# Designing a minibinder for an actinomycete N-acetyltransferase

The target is an N-acetyltransferase from Actinomycetes.

Target sequence: MAQYTDKNGTAVTVDHDDALTAFVVRDEHGEYAGKSEFRDRDDARIFFHTEVDDRFGGRGLGTALVRGAVEATRAEGITVVPICPMVKAFLEKNDDEFTGAWRRPSPDDLAWIRGGGGN

Starting minibinder: NRPGDITDREFRLLLSYKALLQRKKREAEARGAGGRQYVRQYAEQIDLINSWIRQYNRQQRRAAAQ

The predicted pose of the binder on its target:
């Protein structure tokens, strides 16, 4: 569990939620604000869907969520594979910080996710 | 198929995902300023998929010439 901040400096949390197979961002009151869903494949964590509830728009919670998910995944020694657009954009913008922690998705990664992702 | 080639199954899934992203992009466009960040992100992913579609098409032309 790690605390992050929104654009205004307000503390938010990003946690791995096993039931959702996702990282979840919650506001300062513990209220659900968004998620980034993934499936693990060998040495890779493939992020395929990221959303922030419209009620929380404009606070930078998408960036906090993605940073939290990426940092936690790196700490586990798992390679990030960003299929979803928000995670991909974040890693491309911050590549110098996360060198070696991620790789670009391939058609095989997408096919695996669309085919059920390990199920 | 050769190693590294895009399979017919993968190609069909690329088309399906592109259609989904196109729909999400239209939805984000309808949100105006609140969706602008997502519009750019979806457009970038669509461009990536298009590059894989072009790769598949090149593979098919190569196979037809043999």
């Amino acid at each position: 569990m790690a605390q992050y901040t929104d654009k205004n400096g307000t503390a938010v949390t990003v946690d791995h939620d096993d039931a959702l197979t996702a990282f979840v961002v919650r506001d300062e009151h513990g209220e659900y604000a968004g998620k980034s869903e993934f499936r693990d494949r060998d040495d890779a964590r493939i992020f395929f869907h990221t959303e922030v509830d419209d009620r929380f728009g404009g606070r930078g919670l998408g960036t906090a969520l993605v940073r939290g998910a990426v940092e936690a995944t790196r700490a586990e020694g798992i390679t990030v594979v960003p299929i979803c657009p928000m995670v991909k954009a974040f890693l491309e913008k911050n590549d110098d910080e996360f060198t070696g922690a991620w790789r670009r998705p391939s058609p095989d990664d997408l096919a695996w996710i669309r085919g059920g992702g390990g199920n | 198929n050769r190693p590294g080639d895009i399979t017919d199954r993968e190609f069909r899934l690329l088309l399906s995902y592109k259609a989904l992203l196109q729909r999400k992009k239209r939805e984000a466009e309808a949100r105006g300023a609140g969706g602008r960040q997502y519009v750019r992100q979806y457009a970038e992913q669509i461009d990536l998929i298009n590059s894989w579609i072009r790769q598949y098409n090149r593979q098919q032309r190569r196979a037809a010439a043999q």

Every structure and binding effect described here is computed, and none has been measured.

## The binder's two helices

What happens when the binder's first helix takes L13I/Y17S?

Prediction: The modelled interaction gets weaker. In the starting design, L13 rests against target A111 and R114, and Y17 against target I83, L110 and R114. The candidate has no reliable pose, so its contacts cannot be read. Trading a broad ring for a small serine plausibly leaves a gap, but the branched isoleucine may contribute too. The starting design remains the running best.

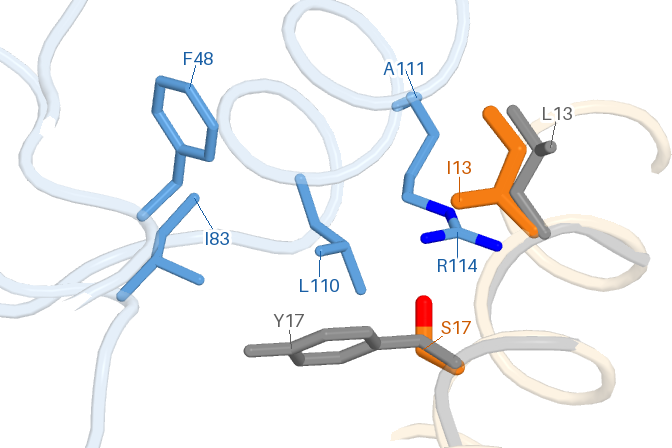
L13I/Y17S laid onto the earlier pose near target I83, L110, A111 and R114, with old side chains gray, new ones orange and target residues blue. Only one of the repeated predictions is pictured each time, with dashes for its possible hydrogen bonds; some don't hold up in repeat predictions, and the text doesn't count them.

How does E10Q/Q45M, with one mutation in each helix, compare?

Prediction: It outperforms the start by a wide margin in silico. Binder E10 puts a negative charge near target D108, whereas neutral Q10 hydrogen-bonds to that aspartate and still touches target A111. In the second helix, Q45 only grazes target I83, P85 and K88, while M45 settles against I83 and P85. Relieving repulsion and covering a nonpolar patch are both likely benefits, though their shares cannot be separated. Both mutations enter the running best.

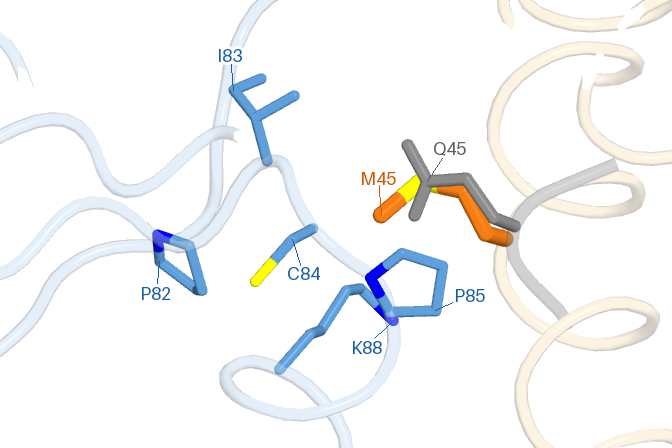
Q45M beside target I83, P85 and K88.

What does Q41M do, one turn back along the second helix?

Prediction: It is favored by the calculation. In the running best, binder Q41 lies against target P85 alone. Methionine keeps that contact and also reaches target M86 and A89, suggesting that a flexible nonpolar chain suits this greasy surface better than an amide. M41 is carried forward.

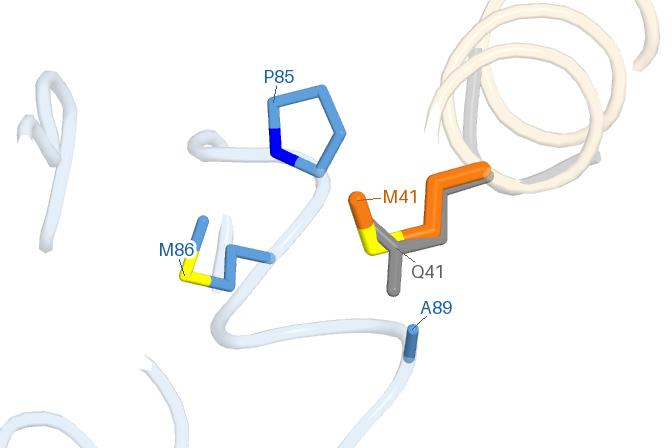
Q41M beside target P85, M86 and A89.

## Along the target's I83–P85 and P107–G115 stretches

Does R9F/I49L change the picture?

Prediction: The pair is predicted to be harmless, with no clear gain. In the first helix, R9 only brushes target A111 and G115, and F9 finds no lasting partner. In the second, I49 sits against target L110, which L49 hardly reaches. Binder L48 gains contact with target K88 while binder L13 loses target R114, so the changes may roughly cancel. Neither mutation is kept.

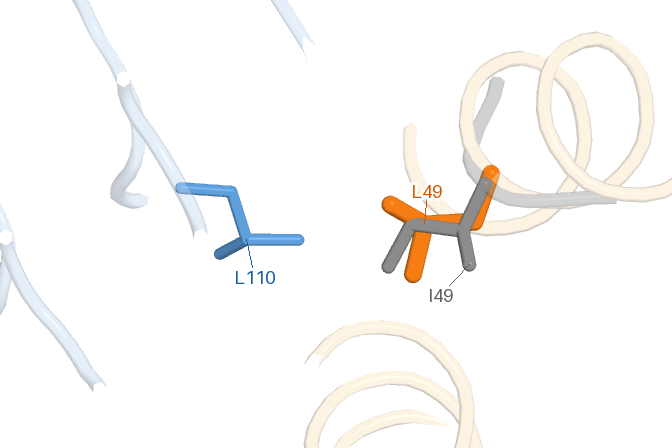
I49L beside target L110.

What about leucine in both helices, S16L/M45L?

Prediction: The modelled interaction gets much weaker. Binder S16 makes only glancing contact with target R114, and L16 makes no steady contact. M45 now lies against target I83, P85 and K88, but L45 reaches only I83 and P85. Binder Y17 also loses a hydrogen bond to the target's I83 backbone, and binder L21 leaves target P85. Shorter, branched leucine may seat the helices less well than methionine, although S16L could share the blame. The running best stands.

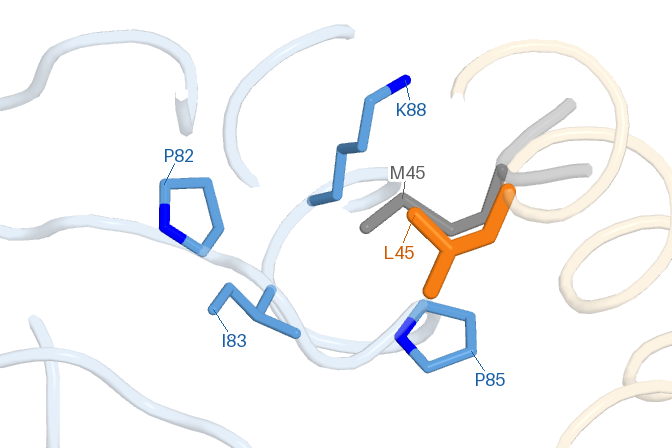
M45L beside target I83, P85 and K88.

How does the binder respond to L14M/M45K?

Prediction: This candidate is strongly disfavored by the calculation and is set aside. Beforehand, L14 in the first helix touches target P107 and L110, and M45 covers target I83, P85 and K88. Afterwards, no dependable pose emerges. Lysine would bring a positive charge onto a largely nonpolar patch beside the target's own K88, a plausible cost, but L14M is not tested separately.

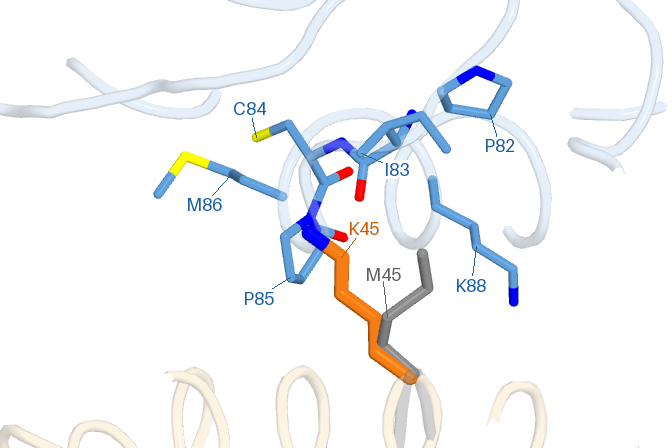
M45K laid onto the earlier pose near target I83, P85 and K88.

What follows from Y17F, which removes only a hydroxyl group?

Prediction: It is predicted to be very harmful. The binder's F17 ring still lies against target I83, L110 and R114, but tyrosine's hydrogen bond to the I83 backbone is gone. Because this mutation comes alone, it suggests that the hydroxyl matters here in a way that ring packing cannot replace. Y17 stays.

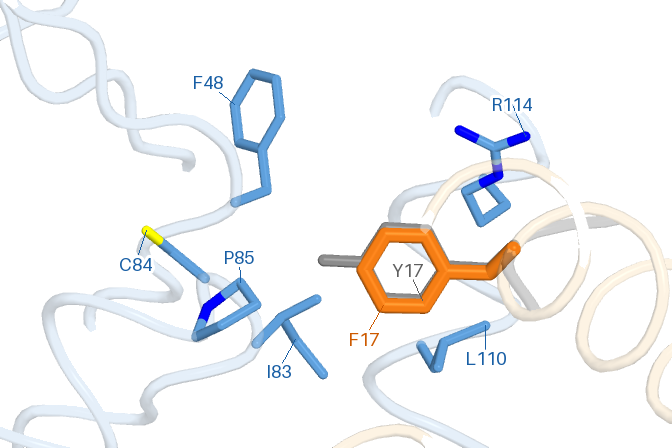
Y17F beside target I83, L110 and R114.

And Q10F, near the start of the first helix?

Prediction: It underperforms badly in silico. Binder Q10 hydrogen-bonds to target D108 and touches target A111; with F10, the complex cannot be placed with confidence. A bulky ring offers the aspartate no hydrogen bond and may crowd it, so this site seems to prefer a neutral polar donor. Q10 stays.

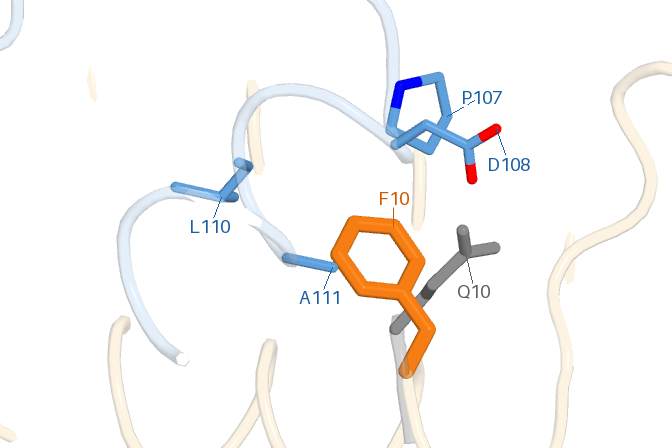
Q10F beside target D108 and A111.

## The target's P105 loop and neighboring surfaces

What comes of exchanging one aromatic for another in the second helix, W52Y?

Prediction: The modelled interaction gets stronger. Binder W52 lies across target P105, S106, P107 and L110. Y52 keeps the packing on S106, P107 and L110 and hydrogen-bonds to the P105 backbone. The pose shifts as well: binder S16 and L20 settle on target R114, Y17 gains target I113 but gives up both its packing and its hydrogen bond at I83, and L21 leaves target P85. The benefit could come from the new bond or from a smaller ring letting the binder reseat. Y52 joins the running best.

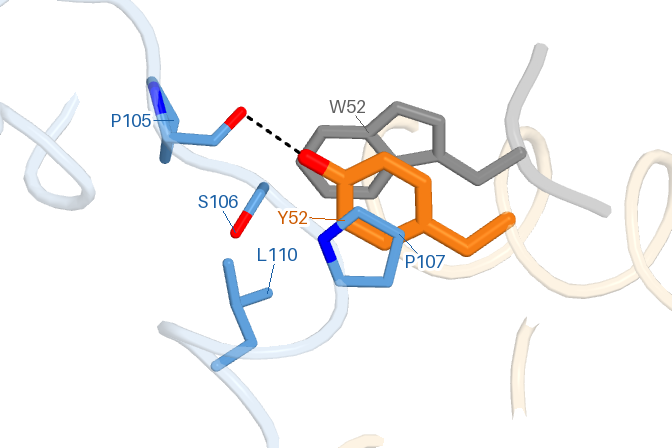
W52Y beside target P105, S106, P107 and L110.

What does the first helix make of L14E?

Prediction: The calculation disfavors it heavily. Binder L14 rests on target L110, leucine against leucine, and the glutamate candidate yields no trustworthy pose. Pressing a carboxylate against a nonpolar side chain would cost it its surrounding water with little in return, which probably explains the loss. L14 is retained.

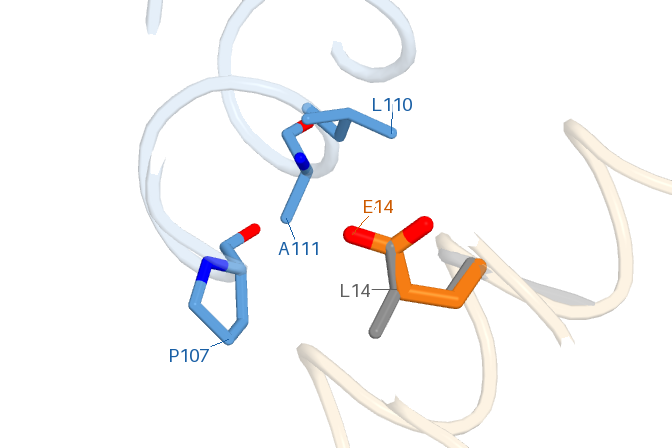
L14E laid onto the earlier pose near target P107, L110 and A111.

How does Y17E fare, placing an acid near the target's R114?

Prediction: The modelled interaction becomes far weaker. Binder Y17 now spreads over target L110, I113 and R114, while E17 leaves the pose unresolved. Glutamate can pair with arginine in principle, but it presumably cannot replace a ring covering the nonpolar residues alongside. Y17 is retained.

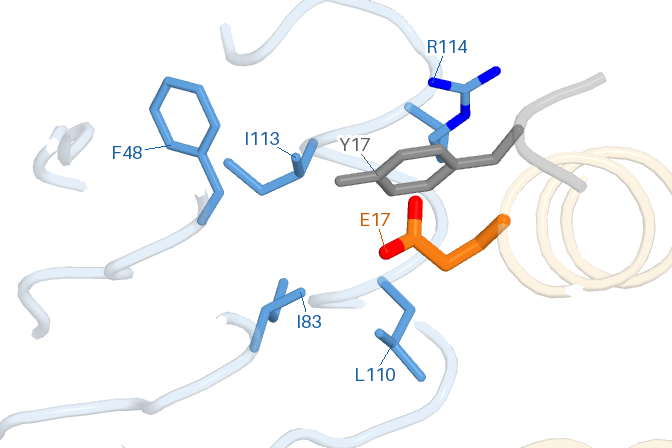
Y17E beside target L110, I113 and R114.

What is the effect of I6R/E44D, in the binder's opening loop and second helix?

Prediction: The pair is predicted to be harmful. I6 leans on target P107, whereas R6 holds no steady contact with the target. E44 and D44 both touch target P85. Losing the nonpolar contact with P107 is the visible change, but aspartate is also a poorer helix former than glutamate, so either mutation could matter. Neither is kept.

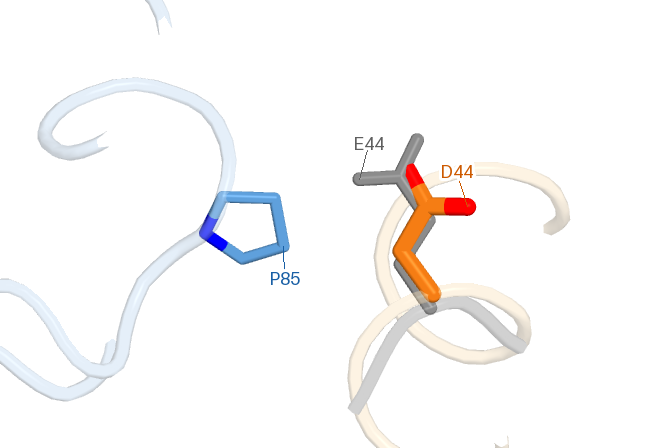
E44D beside target P85.

Where does Y17W/E44V leave the binder?

Prediction: It underperforms the running best by far in silico and is dropped. Binder Y17 covers target L110, I113 and R114, and E44 touches target P85, but no credible pose is found once both are replaced. Tryptophan may be too large for the site, and valine may unsettle the second helix; the pair cannot tell these explanations apart.

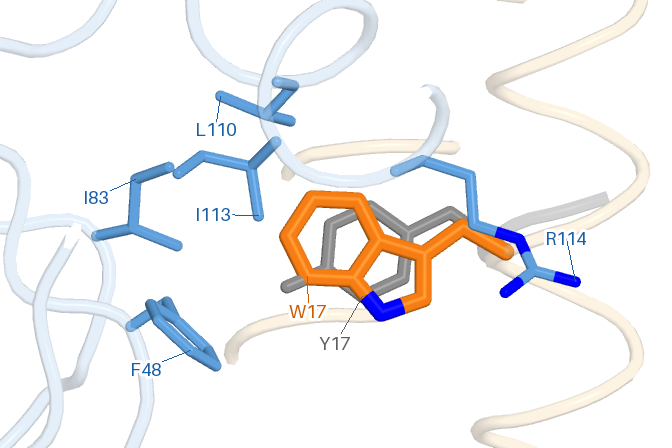
Y17W beside target L110, I113 and R114.

## The binder's tyrosines and the length of its second helix

What happens when Y52F takes the hydroxyl off the second helix's ring?

Prediction: The modelled interaction is essentially unchanged. Binder F52 loses the hydrogen bond to the target's P105 backbone but still lies on target S106, P107 and L110. That bond therefore looks dispensable, and the earlier gain over tryptophan more likely reflects ring size and fit. The running best keeps Y52.

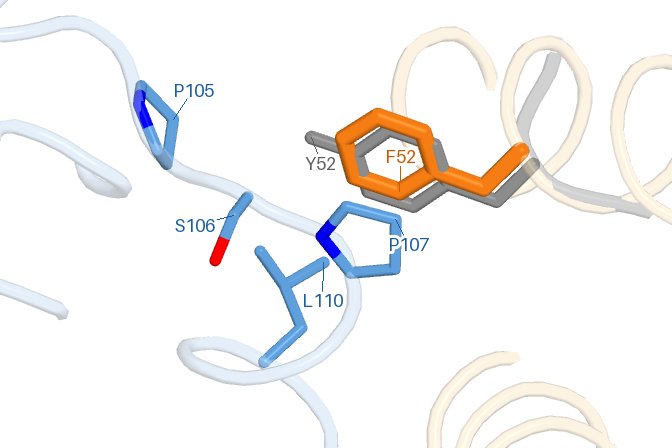
Y52F beside target P105, S106, P107 and L110.

How does Y17F/E44R do on the current running best?

Prediction: The pair is predicted to be severely harmful. Binder F17 touches target L110, I113 and R114 just as Y17 does, and R44 touches target P85 just as E44 does, so the contacts do not explain the drop. It echoes Y17F alone, but the I83 hydrogen bond is already absent from this running best, and the charge reversal at binder position 44 may contribute. Neither mutation is carried forward.

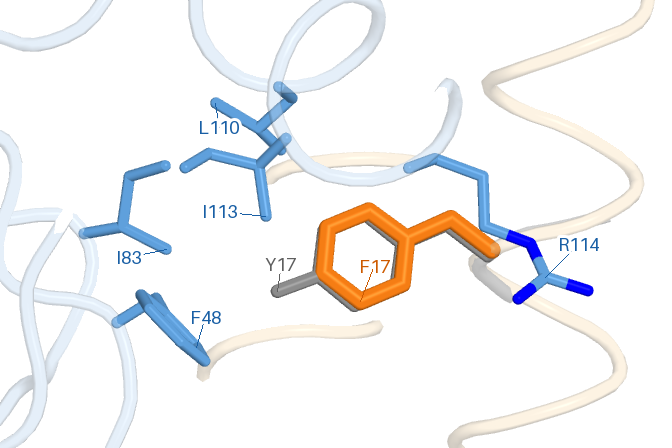
Y17F beside target L110, I113 and R114.

What does G34R do at the start of the second helix?

Prediction: It is neither favored nor disfavored by the calculation. Binder G34 scarcely meets target D54, and the same is true of R34. Opposite charges are available but no salt bridge forms, perhaps because this edge of the interface is open to water. G34 remains.

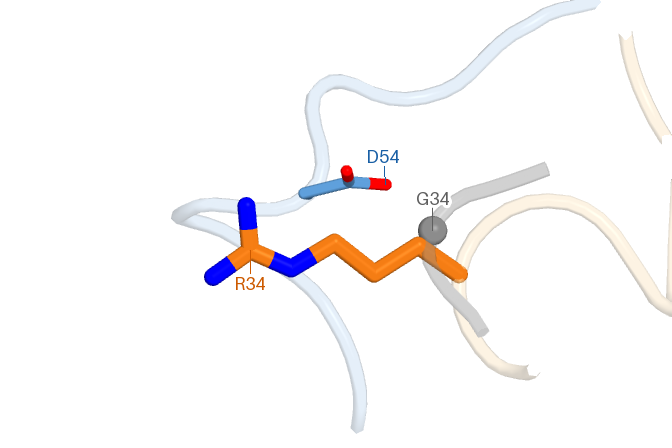
G34R beside target D54.

And what of L20A/I49P, with a mutation in each helix?

Prediction: The modelled interaction weakens sharply. Binder L20 lies along target R114, which the shorter A20 only skims. P49 still touches target L110 as I49 does, but proline lacks the backbone NH that a helix needs for hydrogen bonding. Although binder L48 gains target P105, Y17 loses target I113, M41 loses target P85, and Y38 loses its hydrogen bond to the target's V52 backbone. These scattered changes suggest a disturbed fit, without showing which mutation is responsible. The candidate is discarded.

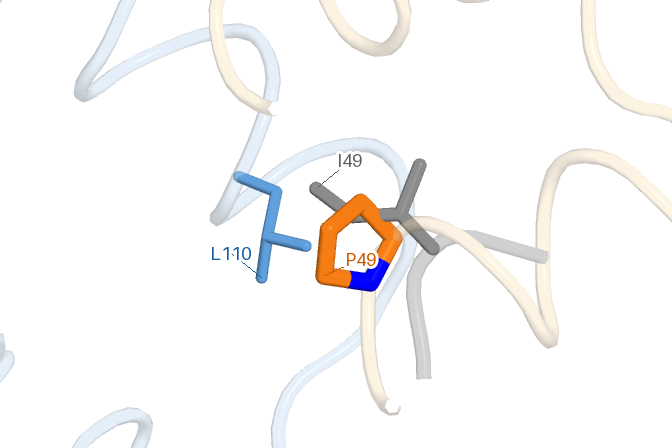
I49P beside target L110.

## What the target asks of a binder

The best design overall carries E10Q/Q41M/Q45M/W52Y. It far outperforms the start in silico and has a confidently modelled interface.

Final minibinder: NRPGDITDRQFRLLLSYKALLQRKKREAEARGAGGRQYVRMYAEMIDLINSYIRQYNRQQRRAAAQ

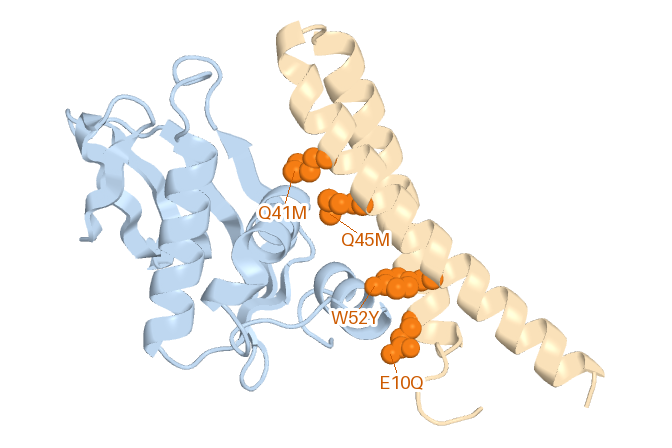
The final complex, with the target pale blue, the binder pale orange and the side chains that differ from the start as orange spheres.

The predictions favor nonpolar cover for two target patches. Around target L110, the binder supplies L14, Y17, L48, I49 and Y52, with I6 on nearby P107 and L13 and L20 along R114, to which binder S16 hydrogen-bonds. Around target P85, they favor flexible methionines at binder positions 41 and 45, though only M41 is tested alone.

Tyrosine is preferred at binder position 17, where every candidate with a replacement does worse. Position 52 suits a single aromatic ring, with or without a hydroxyl. Position 10, facing target D108, appears to want a neutral hydrogen-bond donor such as glutamine, while arginine at peripheral position 34 adds no predicted benefit.

The calculations argue against an acid at binder position 14 or 17 and a bulky ring at 10. Less directly, since the evidence comes from paired mutations, they also discourage an acid facing target D108, leucine or lysine at binder position 45, and proline within the second helix.